Designing a minibinder against a transposase IS30-like HTH domain-containing protein

A long, exposed helix offers a binder little in the way of a pocket. At this site on a transposase IS30-like HTH domain-containing protein, aromatic and aliphatic side chains lay strung out among charged ones, so the problem was to cover a narrow greasy strip while accommodating its polar edges. All structures and binding outcomes here came from computational prediction, not from measurement.

Target sequence: MGLFKTKSQDGWKVNYIKEFNEMRDAYEEKLRVKQMEIESLKEEIEHLRLLRNNLKPKEKQIKDSDIEQIKELRNNGLSYREISKETSWSKATVCRVLNGLYD

Starting binder, 93 residues: SEEREFRRAYRIFRRVAPRMVDEIEERFDDAVDEKDEDKKAKALERVRDSIEDALRMYREIRDFMRRVFRQDGDPELRALIDRPDRVDDAINN

The binder's first two helices ran along the target from Trp12 to Arg52, while its third and fourth helices and nearby loops added contacts between target Lys13 and Arg32. Each step made one or two substitutions in the baseline, meaning the best design up to that point.

1. E45Q, in helix 2, left predicted binding essentially unchanged. The binder's glutamate had formed a salt bridge with target Lys42, and glutamine held the same lysine through a hydrogen bond. A neutral polar partner apparently served about as well as a charged one. The starting design remained the baseline.

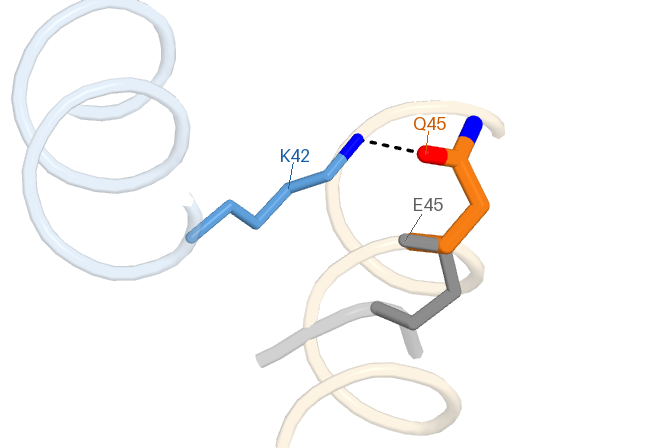
E45Q beside target Lys42, with the old side chain in gray, the new one in orange and the target residue in blue. Throughout, dashed lines are the polar contacts of just the one model drawn; the description keeps to bonds found in a majority of the models.

2. R11H in helix 1 and L80I in helix 3 together made no appreciable difference to predicted affinity, and neither was kept. Histidine gained packing and a hydrogen bond with target Tyr16, where arginine had found no stable partner. Isoleucine still touched target Ile17 but lacked leucine's backbone hydrogen bond to Asn21. The gain and loss may have cancelled, or both may have been minor.

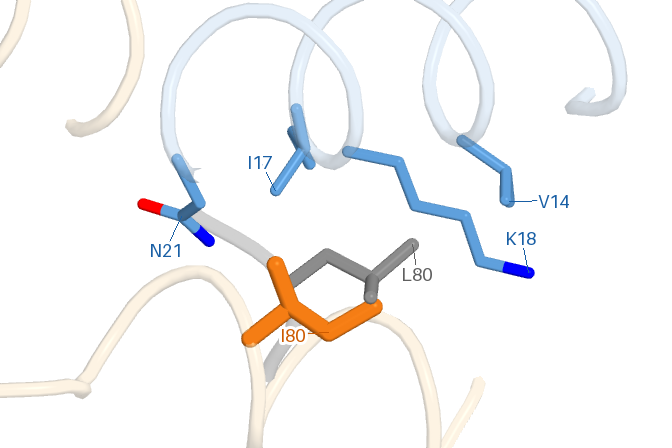
L80I among target Val14, Ile17, Lys18 and Asn21.

3. Y58F, in helix 2, was predicted to boost binding. The tyrosine had rested against target Phe20 and Arg24, and phenylalanine reached Met23 and Tyr27 as well. Removing the hydroxyl probably let the ring settle into this largely nonpolar patch without the cost of burying a polar group. This design became the baseline.

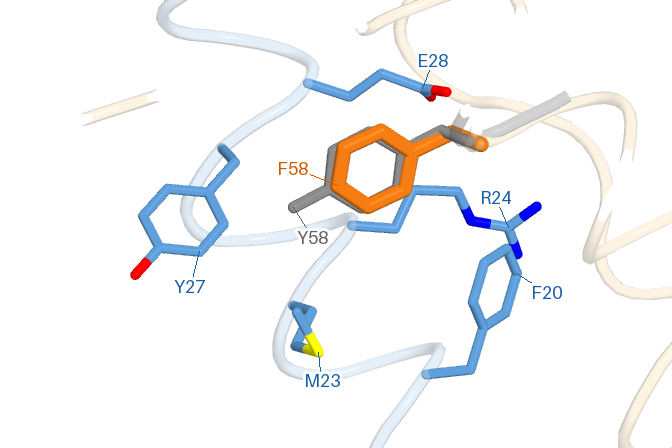
Y58F with target Phe20, Met23, Arg24, Tyr27 and Glu28.

4. With L44I and R62A, both in helix 2, predicted binding held steady, and the baseline stood. Isoleucine preserved leucine's contacts with target Ile38 and Leu41 and added Lys42. Alanine still met target Phe20 and removed a positive charge from beside Arg24. Any benefit may have been offset elsewhere, as binder Phe58 lost touch with target Phe20.

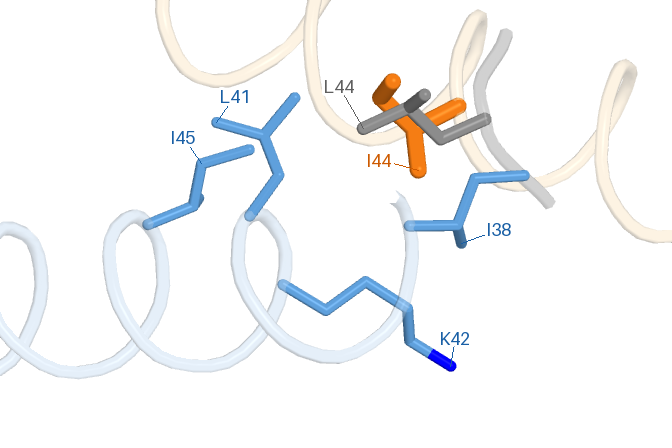
L44I with target Ile38, Leu41, Lys42 and Ile45.

5. E3L in helix 1 and E37Q in helix 2 left predicted affinity about level and were set aside. Leucine stayed against target Trp12 but could not keep the salt bridge to Lys13. Binder position 37 exchanged its salt bridge with target Arg52 for contact with Ile45. These ion pairs at the ends of the interface seemed replaceable, as solvent-exposed ones often are.

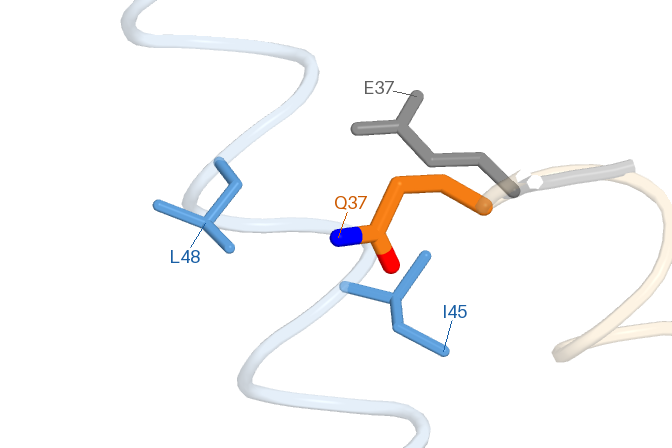
E37Q near target Ile45 and Leu48, with the old binder superimposed on the new pose.

6. R48Y and L55Y, both in helix 2, improved predicted binding. Binder Arg48 had touched target Ile38 and paired with Glu39, but sat near the like-charged Lys42; tyrosine instead lay across Gln35, Ile38 and Glu39. Binder Tyr55 retained leucine's contacts with target Glu28 and Leu31, added Gln35, and hydrogen-bonded to both Gln35 and the Arg32 backbone. A broad ring with a polar tip plausibly suited this mixed surface, though neither substitution could be credited alone. Both joined Y58F in the baseline.

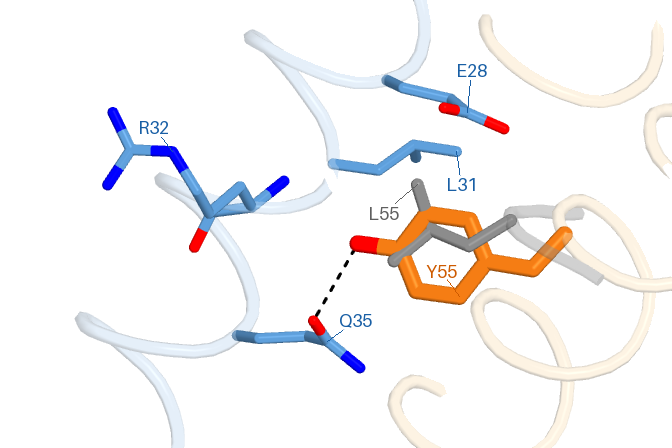
L55Y with target Glu28, Leu31, Arg32 and Gln35.

7. E2S, at the start of helix 1, had no clear effect on predicted binding. Neither glutamate nor serine engaged the target consistently, so there was little to gain or lose. The baseline kept Glu2.

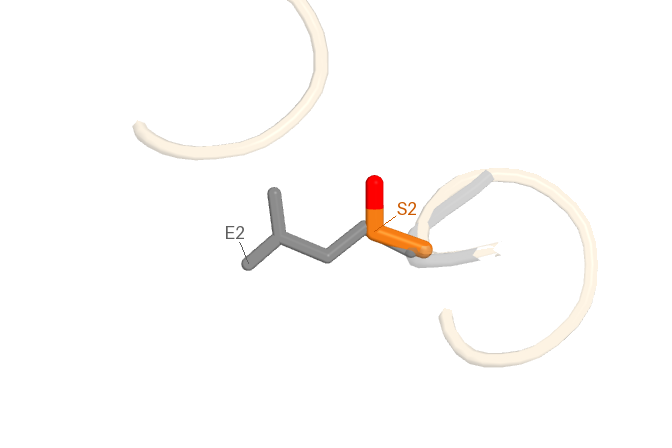
E2S, with the old binder superimposed on the new pose and no target residue near enough to draw.

8. F6M in helix 1 and R62V in helix 2 lowered predicted affinity and were discarded. Methionine still lay against target Trp12 and Tyr16, but without phenylalanine's rigid aromatic face. Valine touched target Phe20, as arginine had, and also Arg24. Nearby, binder Arg7 lost contact with target Trp12. Poorer aromatic packing or the placement of a beta-branched residue in the helix could have been responsible, and the pair did not separate them.

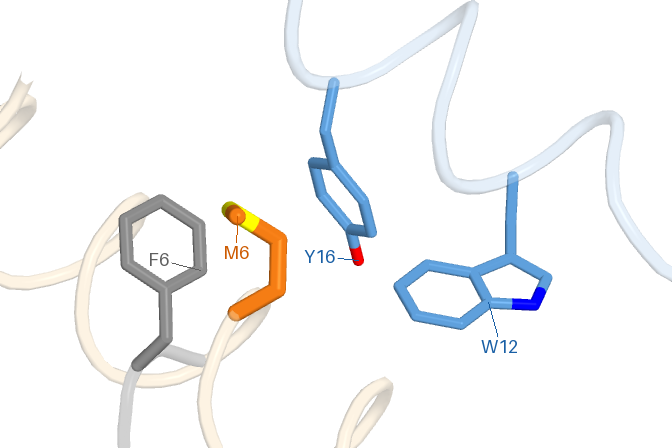
F6M against target Trp12 and Tyr16, with the old binder superimposed on the new pose.

9. After A17T in helix 1, predicted binding was much the same. Alanine had only grazed target Met23 and Tyr27, whereas threonine made fuller contact with both. Its hydroxyl or lower helix propensity may have offset the extra packing, and it was not carried forward.

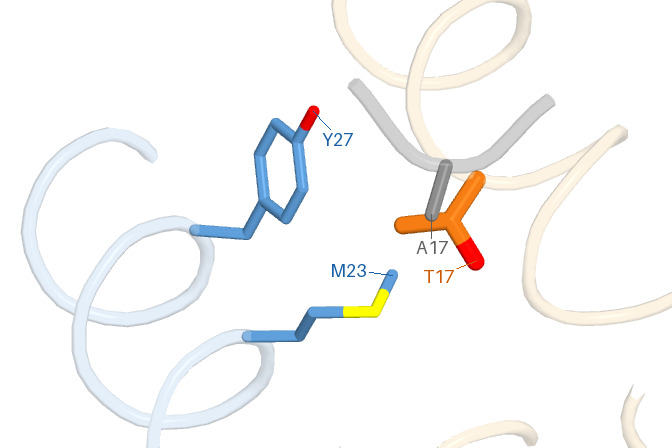
A17T beside target Met23 and Tyr27.

10. I24S, in helix 1, was predicted to diminish binding. Isoleucine had covered target Leu31, while the short, polar serine made no lasting contact. The likely cost was a gap in the hydrophobic seam near the middle of the interface. Ile24 stayed in the baseline.

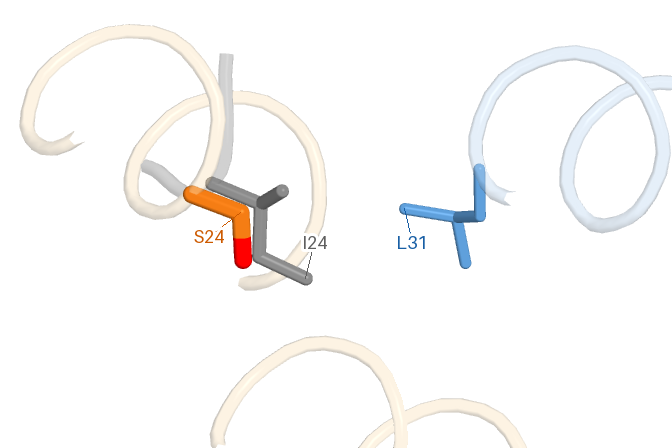
I24S opposite target Leu31.

11. M65E, in helix 2, reduced predicted binding and was dropped. Glutamate touched the same target residues as methionine, Ile17 and Phe20, but neither could compensate a carboxylate for the water it would shed. That desolvation penalty was the probable cause, and binder Phe69 also parted from target Trp12.

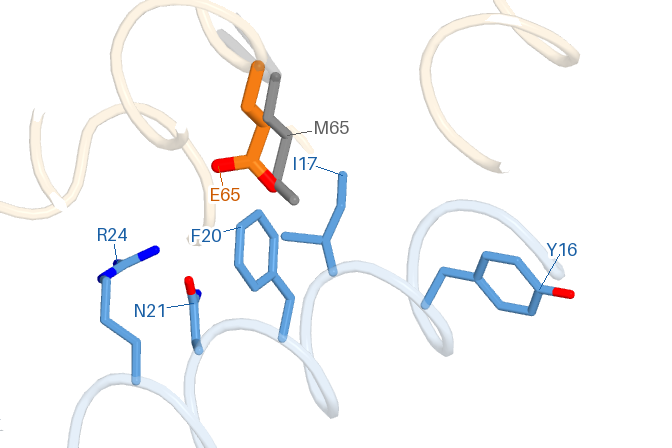
M65E with target Tyr16, Ile17, Phe20, Asn21 and Arg24.

12. With P18D in helix 1, predicted affinity was higher. Proline had leaned against target Tyr27, and aspartate formed a hydrogen bond with it. Removing a mid-helix proline may also have let the helix lie differently: binder Glu25 reached target Lys34 and binder Phe58 reached target Leu31, although binder Glu3 lost its salt bridge to target Lys13. Either the new bond or the freer backbone could have helped. P18D entered the baseline.

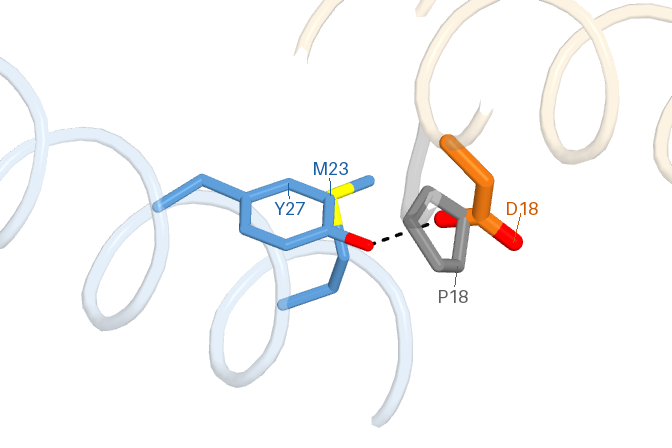
P18D beside target Met23 and Tyr27.

13. R62I, in helix 2, sharply reduced predicted binding and was rejected. Isoleucine kept arginine's contact with target Phe20 and replaced a like-charge approach to Arg24 with packing, so the local contacts did not explain the loss. Farther away, binder Arg7, Arg14 and Ile24 lost their holds on target Tyr16, Glu19 and Leu31, respectively. Since the pair containing Ala62 was tolerated and the pair containing Val62 was not, beta branching here may have disturbed how the binder's helices sat.

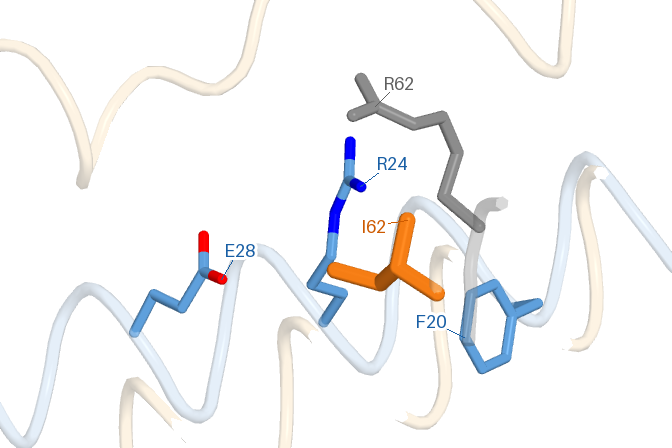
R62I with target Phe20, Arg24 and Glu28.

14. F13Y in helix 1 and S50E in helix 2 produced no real shift in predicted affinity. Neither position had a persistent target contact in the baseline or the variant, so the added hydroxyl and charge presumably had little to act on. Neither was retained.

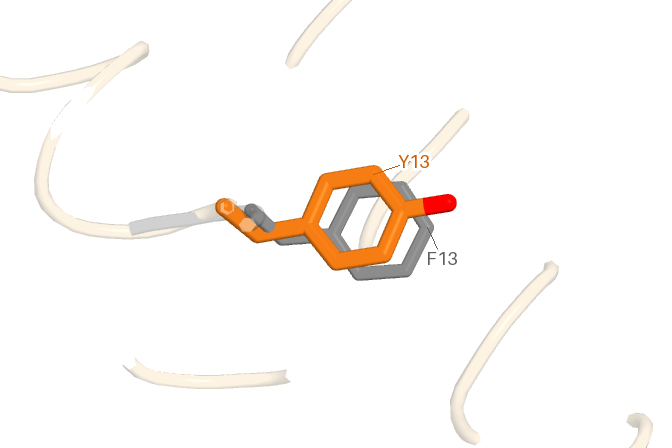
F13Y, with no target residue close enough to show.

15. R59D, in helix 2, left predicted binding unchanged. Although the charge was reversed, neither side chain held on to the target, which probably explained the indifference. The baseline kept Arg59.

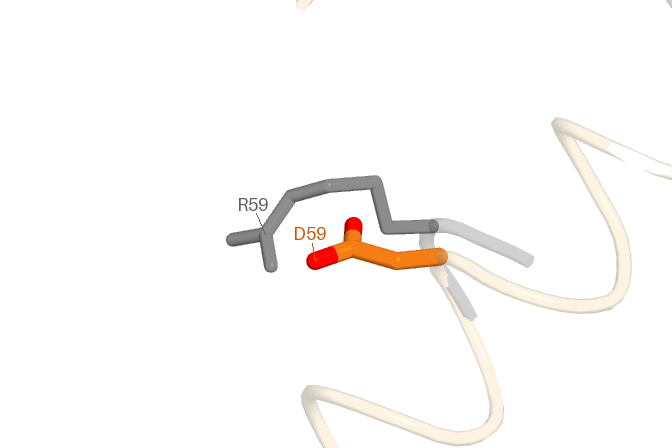
R59D, with no target residue within drawing distance.

16. E3V and Y10V, both in helix 1, gave far lower predicted affinity and were not adopted. Binder Val3 touched target Trp12, as glutamate had. Binder Tyr10 had spanned target Tyr16 and Phe20, whereas valine met Glu19 and Met23 instead. Binder Ile24 and Glu25 also lost their target contacts. Removal of the aromatic ring seemed the likelier cause, since leucine had been tolerated at position 3 in another pair, but Y10V was never tested alone.

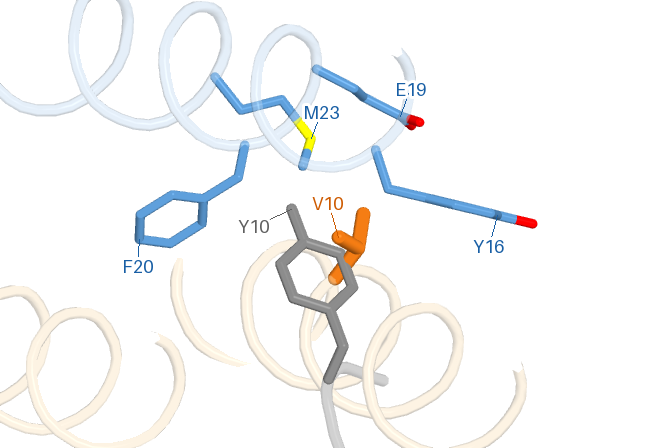
Y10V with target Tyr16, Glu19, Phe20 and Met23.

The best design overall came from step 12 and carried P18D, R48Y, L55Y and Y58F. Its predicted binding was greatly improved over the start, and its interface was modelled with confidence.

Final binder: SEEREFRRAYRIFRRVADRMVDEIEERFDDAVDEKDEDKKAKALERVYDSIEDAYRMFREIRDFMRRVFRQDGDPELRALIDRPDRVDDAINN

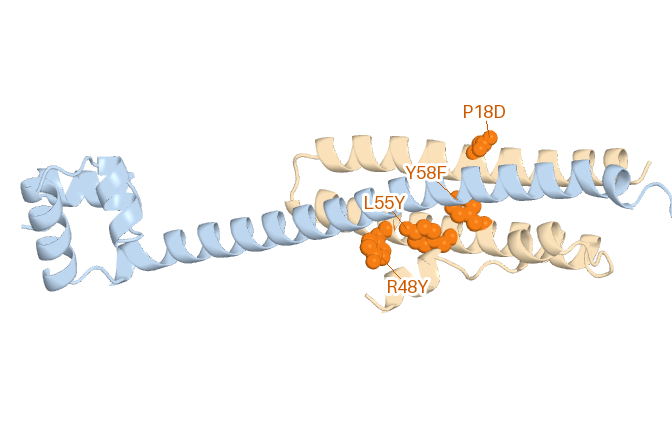
The whole final complex, with the target in pale blue, the binder in pale orange and side chains that differ from the start as orange spheres.

Taken together, the predictions favored continuous nonpolar cover along the target helix. Binder Phe6, Tyr10, Met65 and Phe69 enclosed the patch formed by target Trp12, Tyr16, Ile17 and Phe20. In the middle, binder position 58 preferred phenylalanine to tyrosine, and binder Ile24 supplied aliphatic bulk against target Leu31. Farther along, binder Phe28 and Leu44 covered target Ile38 and Leu41. The roles of binder Phe28 and Phe69 rested on contacts alone, since neither was varied.

Where the target offered polar groups, the predictions favored side chains able to meet them: aspartate at binder position 18 facing target Tyr27, and the pair of tyrosines at 48 and 55 around target Gln35. The peripheral salt bridges that were altered, and positions out of contact, offered little leverage. The changes to avoid, by these predictions, were a small polar residue at binder position 24, a carboxylate at 65 and a beta-branched side chain at 62, along with, on the less direct evidence of paired substitutions, loss of the aromatic rings at 6 and 10.